# A minibinder for a Diaporthales AA1-like domain-containing protein

The starting design is a 65-residue minibinder that lays two helices across its target, an AA1-like domain-containing protein from Diaporthales.

Starting design: QNRRYNVSPEERLEFHEKILKIMEEYMEELAKEDPEEAKEFEKYYERFKEDMKEFDDLRDFWLPQ

Target: MKSVCIITGLVSLAAATRDFTKLAYANAITEDVAENCEFPAYYTVSDFKTFTPTSSNQTEVTFGFVDSDTNITTTCSLNSTSTNIAEEDRTPEYACDNSLVNFYWSSNKLTMVEVTCPDSATQYLVSGSWIPTLSCQNCTDGVECATVGNETAHRGTFTSIDPASSGSS

Predicted structure:
């Protein structure tokens, strides 16, 4: 009697999508590109938490961000000291500790934006959105909500890319 | 004064059309080699198409023109 169970094919689906995304973006870009210009397909958001103070309706946000393709690891936060970098009549946007990574937190949806090819004449904005599943607890000073289970290290997908003109005076 | 990174609507559309065409060609080649993977990639392609369309609608609200 022989029993052999090999499960090999399912692990590679994410890798195939990542390889294609790099190829597609590279083929769409026909100008001079710095050697270290990487086009990511995925990111990781870790330890996503919100806190809504009892004395305020202004929710604070913290999370970690990792993009292994561009070699970025940073912390992102939204609190009373955060600076809105969007134009006055747009949805507020905030920079992470690494300013190549920015985000929107609106309608319980996290939208990540990363500047790629930062040393090139044309830069690119990759974007992706995620609606976290949060478990909330009452705390002394307010309500804290956090991701649970598999979402404590969520792998998100970049599903939009836009060329950007670098600005200079 | 520095400006935020932005693109014209026409530049975005042209770039998105290039990306989608490349994705469509890749799906055709993938289907010859691995039809099951091509079906999974088609879901990603449809998601990408929808998100780029959604972001076109949101750009007037999210980024300066």
């Amino acid at each position: 009697m022989k029993s052999v169970c090999i499960i090999t094919g399912l692990v590679s689906l994410a890798a195939a999508t990542r390889d294609f995304t790099k190829l597609a973006y590279a083929n769409a870009i026909t100008e001079d590109v710095a050697e270290n210009c990487e086009f990511p397909a995925y990111y990781t958001v870790s330890d996503f938490k919100t806190f809504t103070p009892t004395s305020s309706n202004q929710t604070e946000v913290t999370f970690g961000f990792v993009d292994s393709d561009t070699n970025i690891t940073t912390t992102c936060s939204l609190n009373s000291t955060s600076t809105n970098i969007a134009e006055e009549d747009r949805t507020p946007e905030y920079a992470c500790d690494n300013s190549l990574v920015n985000f929107y937190w609106s309608s319980n949806k996290l939208t990540m934006v990363e500047v790629t090819c930062p040393d090139s004449a044309t830069q690119y904005l990759v974007s992706g959105s995620w609606i976290p599943t949060l478990s909330c607890q009452n705390c002394t000073d307010g309500v804290e909500c956090a991701t649970v289970g598999n979402e404590t290290a969520h792998r998100g997908t970049f599903t939009s890319i836009d060329p950007a003109s670098s600005g200079s005076s | 004064q520095n400006r935020r990174y932005n693109v014209s609507p026409e530049e975005r559309l042209e770039f998105h059309e290039k990306i989608l065409k490349i994705m469509e060609e890749y799906m055709e080649e993938l289907a010859k080699e691995d039809p099951e993977e091509a079906k999974e990639f088609e879901k990603y392609y449809e998601r990408f198409k929808e998100d780029m369309k959604e972001f076109d609608d949101l750009r007037d609200f999210w980024l300066p023109q």

The binder's first helix runs along a target helix, from Phe20 to Ala28, and reaches the target strand around Asp162. Its second helix crosses target strand residues including Lys109, Ser127 and Thr159, while both terminal loops add contacts. All structures and outcomes here are model predictions, not experimental results.

Each candidate modifies the current lead, initially the starting design. Residues belong to the binder unless introduced as the target's.

## Candidate 1

Q: His16 hydrogen-bonds to target Ile161 and Asp162, Trp62 rests on target Tyr104, and Asn6 and Phe61 make glancing contacts. Do Asn6Thr, His16Ser, Phe61Trp and Trp62Val weaken binding?

A: No, predicted binding looks unaffected. The His16 bonds and Trp62 packing disappear, but Thr6 meets target Ser165 and Tyr44 gains contacts, possibly compensating.

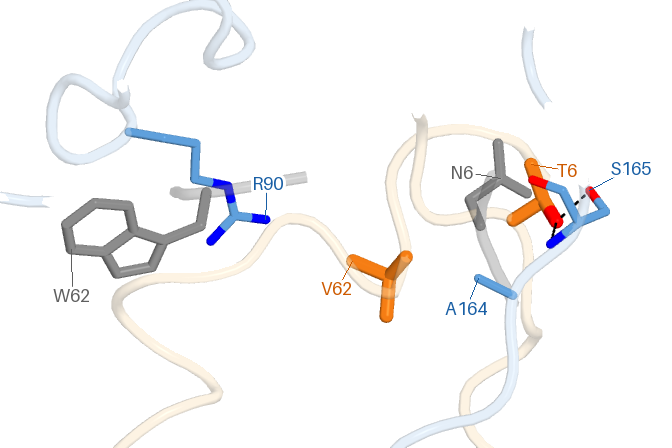
Trp62Val and Asn6Thr near target Arg90 and Ser165, with old side chains gray, new ones orange and target residues blue. Throughout, dashed lines are the polar contacts of just the one model drawn; the text goes by what most predictions agree on, which may be fewer bonds.

## Candidate 2

Q: Arg4 salt-bridges target Glu93, Lys18 touches target Ala28, and Gln65 grazes target Arg90. How do Arg4Lys, Lys18Phe and Gln65Glu change affinity?

A: They probably leave it unchanged, by prediction. None of the replacements holds a steady contact, suggesting the original interactions are dispensable.

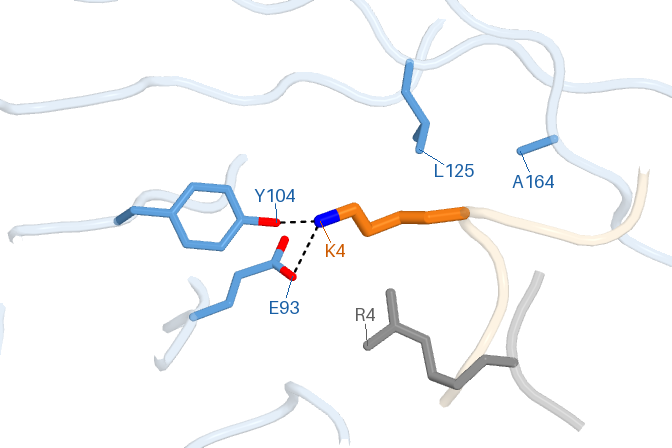
Arg4Lys near target Glu93 and Leu125.

## Candidate 3

Q: Phe48, in the second helix, lies against target Tyr25, Thr159 and Ser160. Can the Phe48Val variant out-bind the current lead?

A: Yes, it is predicted to, and it becomes the lead. Val48 touches only target Thr159, while Arg4 and Tyr44 gain hydrogen bonds to the target backbone. A smaller side chain may let the binder settle better.

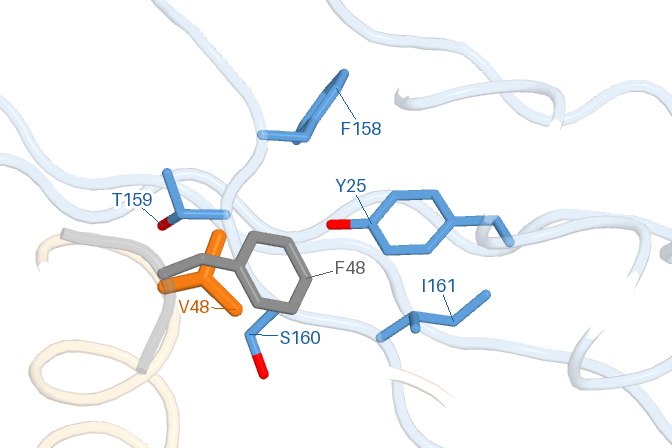
Phe48Val near target Tyr25, Thr159 and Ser160.

## Candidate 4

Q: Phe15 nestles among target Ala28, Ile29, Tyr124, Ile161 and Pro163. Arg59 bonds with target Arg90, Ser127 and Asp162, while Arg3 and Asp60 contact target Glu87. Is the variant with Arg3Trp, Phe15Ala, Arg59His and Asp60Ala a stronger or weaker binder?

A: Far weaker, the model predicts, and it cannot be placed reliably. Lost hydrophobic bulk and lost charge pairing are both plausible causes.

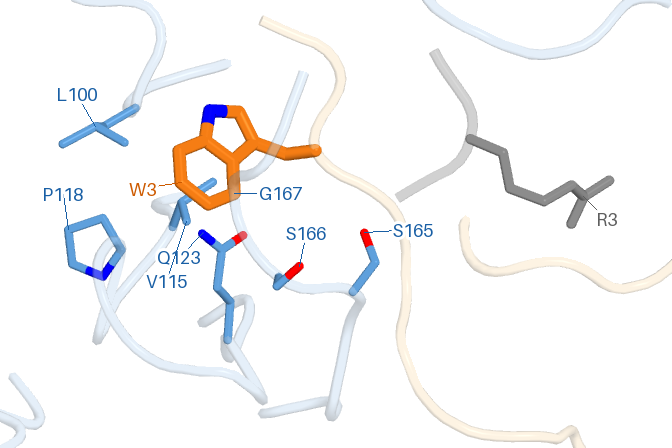
Arg3Trp, overlaid on the lead's pose, near target Val115 and Gln123.

## Candidate 5

Q: Tyr26, in the first helix, leans on target Phe20. Is the Tyr26Trp variant predicted to be the better binder?

A: No, it is predicted comparable. The binder shifts and Trp26 meets target Leu23, apparently trading one hydrophobic contact for another.

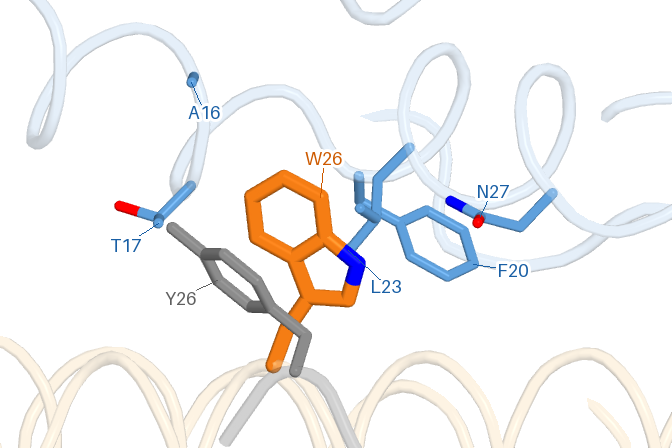
Tyr26Trp near target Phe20 and Leu23.

## Candidate 6

Q: Arg59, in the second helix, salt-bridges target Asp162 and hydrogen-bonds to target Ser127 and Arg90. How would you describe the impact of Arg59Asn on binding?

A: Strongly negative, most likely, with no dependable predicted pose. Short, neutral asparagine presumably cannot replace arginine's reach and charge.

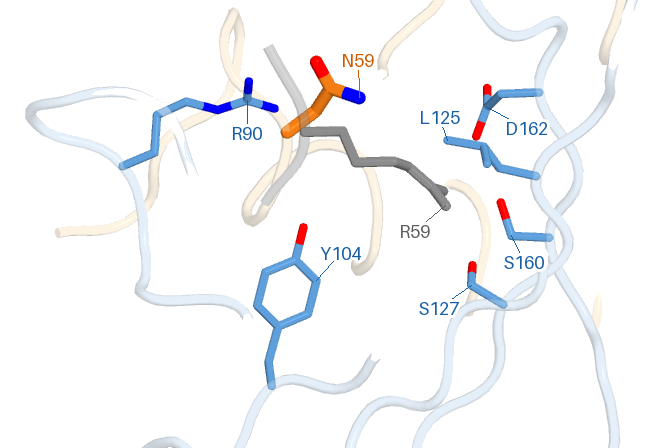
Arg59Asn near target Arg90, Ser127 and Asp162.

## Candidate 7

Q: Arg4 bonds with target Glu93 and Ser165, Tyr26 and Phe41 touch target Phe20, and Tyr44 hydrogen-bonds to target Phe158. Do Arg4Tyr, Tyr26Leu, Phe41Leu and Tyr44Phe weaken binding?

A: No, modelled binding looks unaffected. Tyr4 lies against target Val115 and Leu125, and the other replacements all touch target Phe20. Hydrophobic packing may offset the lost polar bonds.

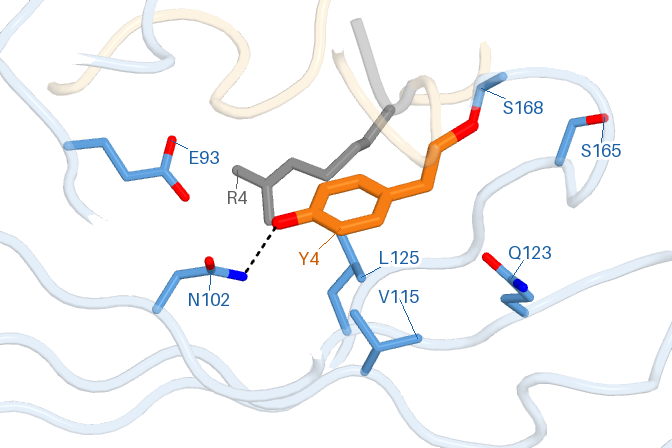
Arg4Tyr near target Glu93, Val115 and Leu125.

## Candidate 8

Q: Phe61, in the C-terminal loop, rests against target Asp162. How does Phe61Tyr change affinity?

A: Predicted affinity probably stays the same. Tyr61 finds no lasting partner, so this contact seems to contribute little.

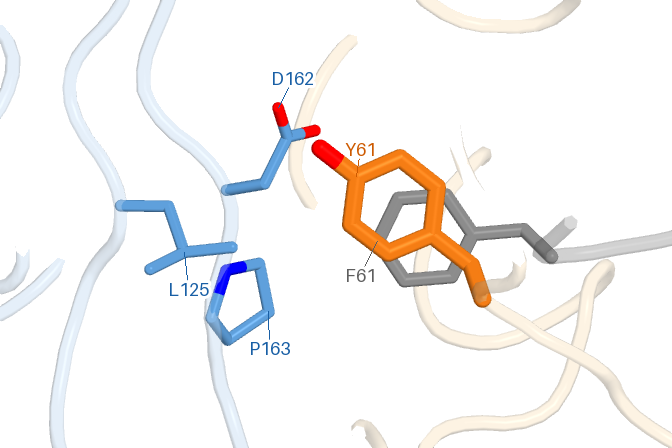
Phe61Tyr near target Asp162 and Pro163.

## Candidate 9

Q: Tyr5 touches target Leu125, and Phe15 occupies its hydrophobic patch. Leu58 meets target Thr91, Tyr104 and Thr111, while Asp60 meets target Glu87 and Arg90. Can a variant with Tyr5Gln, Phe15Pro, Leu58Lys and Asp60Gly out-bind the current lead?

A: No, it is predicted to fall far short. Its placement is uncertain, but hydrophobic side chains are lost, and proline and glycine may destabilize the helices.

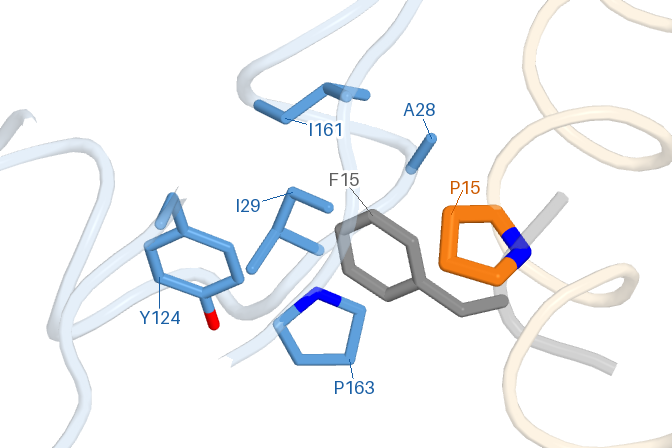
Phe15Pro near target Ile29, Tyr124 and Ile161.

## Candidate 10

Q: Arg59 links the second helix to target Arg90, Ser127 and Asp162. Is the Arg59Pro variant a stronger or weaker binder than the current lead?

A: Weaker, by prediction, with no trustworthy pose. Like asparagine, proline cannot form the salt bridge, and it may also distort the helix.

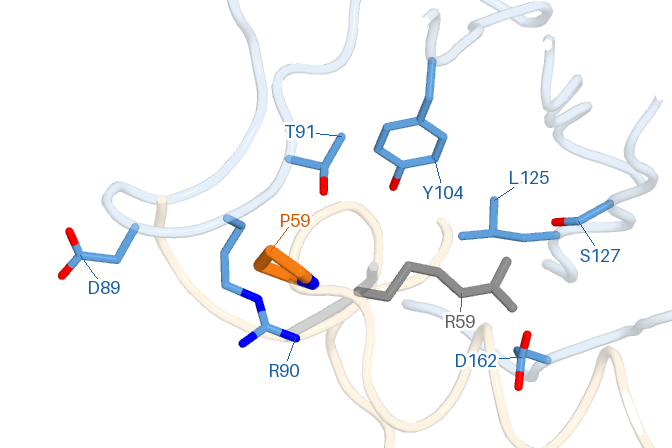
Arg59Pro, overlaid on the lead's pose, near target Ser127 and Asp162.

## Candidate 11

Q: Val7 and Phe15 touch target Pro163, Arg47 hydrogen-bonds to target Ser129, and Arg59 pairs with target Asp162. Are Val7Met, Phe15Asp, Arg47Tyr and Arg59Leu predicted to make a better binder?

A: No, it is predicted far worse, and its pose is unresolved. Putting charge in a hydrophobic patch and removing a salt bridge could each contribute.

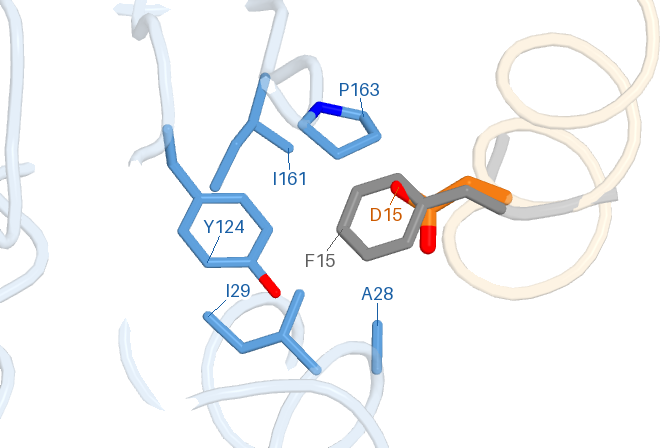
Phe15Asp, overlaid on the lead's pose, near target Tyr124, Ile161 and Pro163.

## Candidate 12

Q: Glu54 salt-bridges target Lys109, Leu58 lies against target Tyr104, and Arg59 pairs with target Asp162. How would you describe the impact of Glu54Ser, Leu58Phe and Arg59Asn on binding?

A: Most likely very negative, according to the model, and no reliable pose emerges. Arg59Asn alone does comparable damage, so the other substitutions cannot be judged.

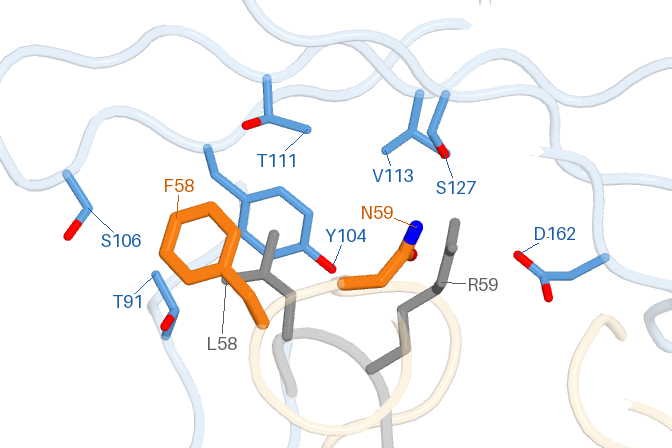
Leu58Phe and Arg59Asn, overlaid on the lead's pose, near target Tyr104 and Asp162.

## Candidate 13

Q: Arg3 and Arg4 salt-bridge target Glu87 and Glu93 respectively, Asp56 has a backbone hydrogen bond with target Arg90, and Phe61 touches target Asp162. Do Arg3Pro, Arg4Trp, Asp56Asn and Phe61Glu weaken binding?

A: No, they strengthen predicted binding, and this becomes the lead. The binder shifts, Trp4 spreads over target Leu100, Val115 and Gln123, and Asn2 hydrogen-bonds to target Ile85 and Glu93. The other replacements only brush the target. Tryptophan's broad ring may help, though its effect is not isolated.

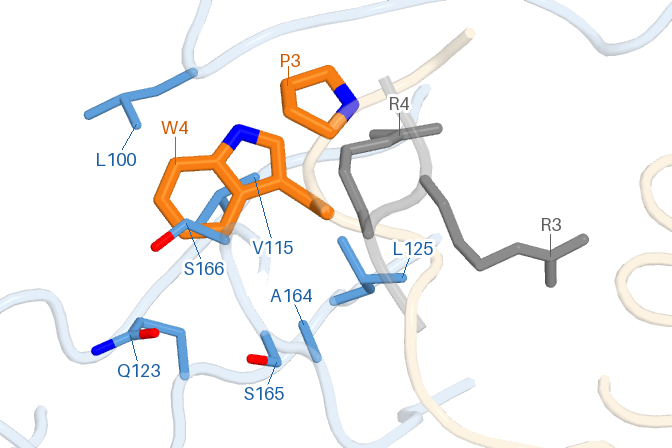
Arg4Trp and Arg3Pro near target Leu100, Val115, Gln123 and Ser165.

## Candidate 14

Q: Tyr26 touches target Phe20 and Leu23, Tyr44 meets target Thr21, and Trp62 meets target Asp89. How do Tyr26Arg, Tyr44Phe and Trp62Pro change affinity?

A: They probably raise it, the model suggests, making this the lead. Arg26 salt-bridges target Asp19, Pro62 rests on target Arg90, and Phe44 fits among target Ala16, Thr17, Phe20, Thr157 and Thr159. Charge pairing and broader packing may share the credit.

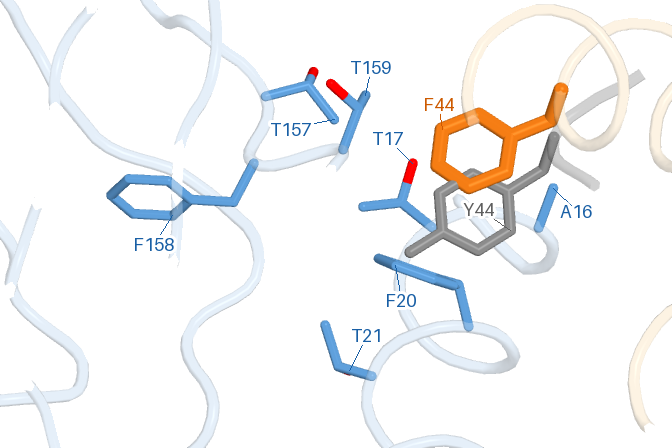
Tyr44Phe near target Thr17, Phe20 and Thr159.

## Candidate 15

Q: Ile19 touches target Phe20 and Ala24, and Leu58 meets target Tyr104. Asp51 and Asp60 hydrogen-bond to target Thr159 and Arg90 respectively. Can a variant with Ile19Val, Asp51Leu, Leu58Phe and Asp60Gln out-bind the current lead?

A: No, its computed binding falls far short. Without a credible pose, crowding at position 58 and a lost hydrogen bond at 51 remain guesses.

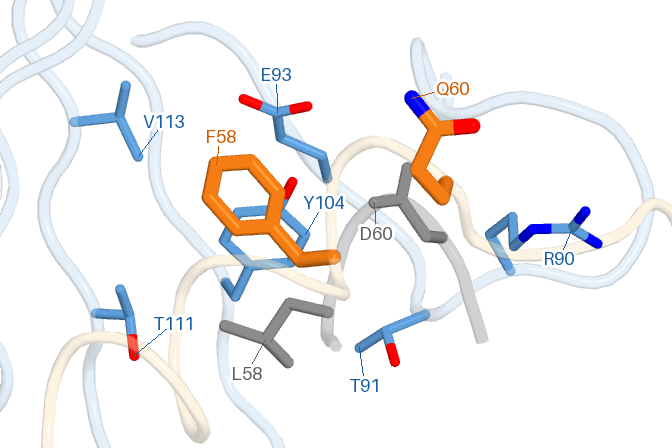
Leu58Phe and Asp60Gln, overlaid on the lead's pose, near target Arg90 and Tyr104.

## Candidate 16

Q: Gln1 touches target Glu87, Asn2 bonds with target Ile85 and Glu93, Arg26 pairs with target Asp19, and Pro62 meets target Arg90. Do Gln1Met, Asn2Val, Arg26Trp and Pro62Tyr give a stronger or weaker binder?

A: A weaker one is predicted. In a shifted pose, Trp26 touches target Ile7 and Leu23, and Tyr62 touches target Asp89, Arg90 and Pro92. This packing apparently cannot repay the polar bonds lost at positions 2 and 26.

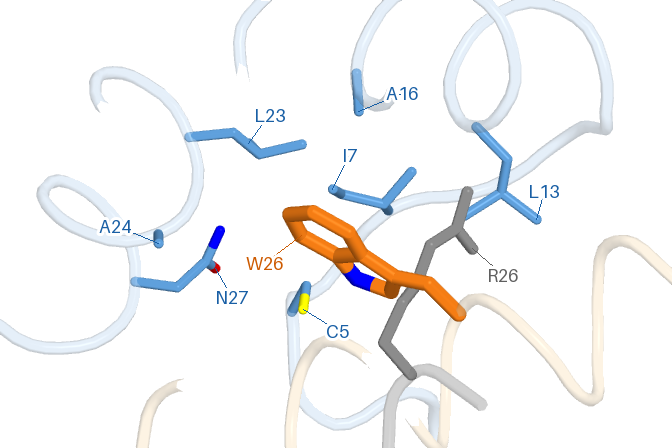
Arg26Trp near target Ile7 and Leu23.

## Candidate 17

Q: Glu37, in the second helix, sits near target Asp19, which is also negative. Is the Glu37Leu variant predicted to be the better binder?

A: No, it is predicted worse. Leu37 reaches target Ala16 and Phe20, but Met23 and Val48 lose that phenylalanine, and Phe44 loses target Thr17. Disturbed packing may outweigh the relief of repulsion.

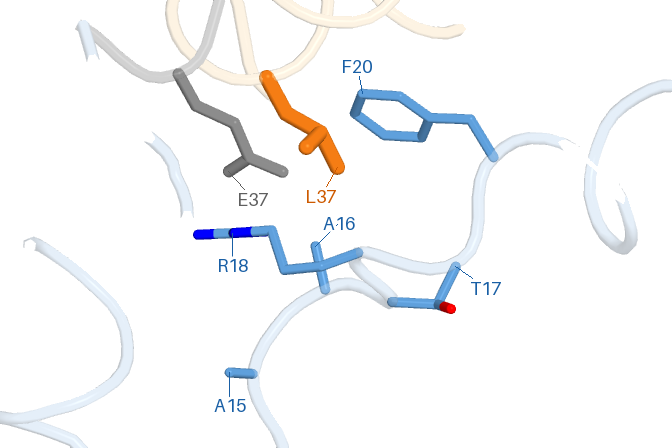
Glu37Leu near target Ala16 and Phe20.

## Candidate 18

Q: Gln1 touches target Glu87, Met27 has no steady partner, and Phe55 covers target Tyr104, Val113, Leu125 and Ser127. How would you describe the impact of Gln1Asn, Met27Ile and Phe55Lys on binding?

A: Negative, most likely, in the model. Lys55 salt-bridges target Asp162 but leaves target Val113 and Leu125, a surface probably better suited to a nonpolar ring. Asn1 and Ile27 make little or no contact.

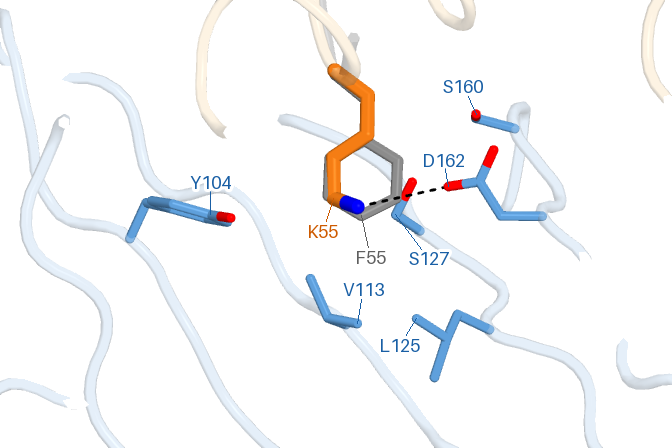
Phe55Lys near target Val113, Leu125 and Asp162.

## Candidate 19

Q: Gln1, at the N-terminus, rests against target Glu87. Does Gln1Asn alone weaken binding?

A: No, predicted binding looks unaffected. Asn1 only skims target Ile85 and Glu87, so the previous loss probably comes from position 55 or 27.

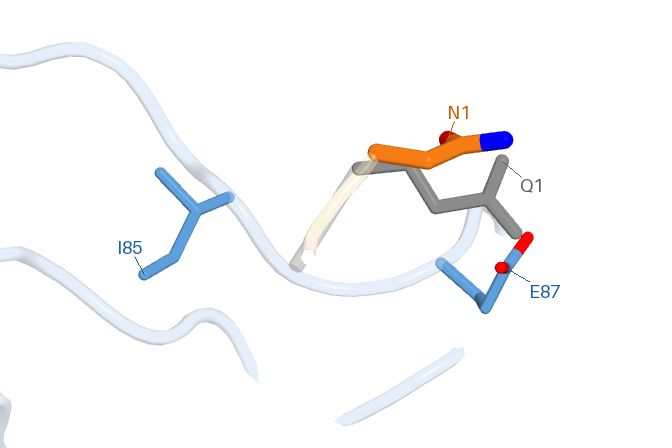
Gln1Asn near target Ile85 and Glu87.

## What this target wants from a binder

The best design is candidate 14, predicted to bind far better than the start. It carries Arg3Pro, Arg4Trp, Tyr26Arg, Tyr44Phe, Phe48Val, Asp56Asn, Phe61Glu and Trp62Pro.

Final design: QNPWYNVSPEERLEFHEKILKIMEERMEELAKEDPEEAKEFEKFYERVKEDMKEFNDLRDEPLPQ

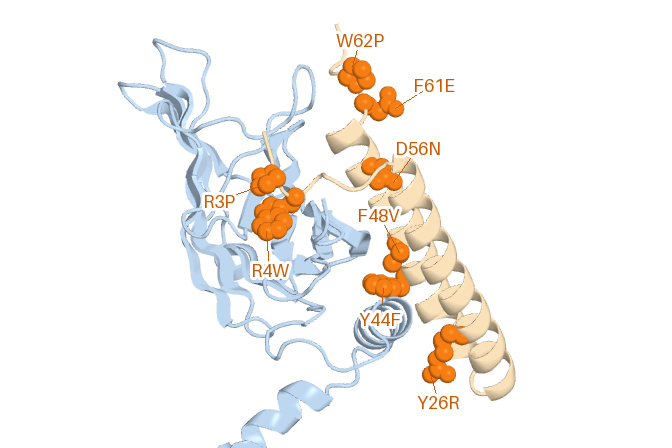
The final complex, with the target pale blue, the binder pale orange and substituted side chains as orange spheres.

The predictions most clearly favor a long, positive arginine at 59, facing target Asp162, and a compact valine at 48. With evidence only from combined substitutions, they also favor aromatics at 4, 15, 44 and 55, leucine at 58, hydrogen-bonding side chains at 2 and 51, and arginine at 26 opposite target Asp19.

They disfavor replacing Arg59, placing leucine at 37 and, less certainly, shrinking Phe15 or putting charge at 15, 55 or 58. Overall, they favor well-fitted hydrophobic side chains alongside intact polar anchors over simply adding bulk.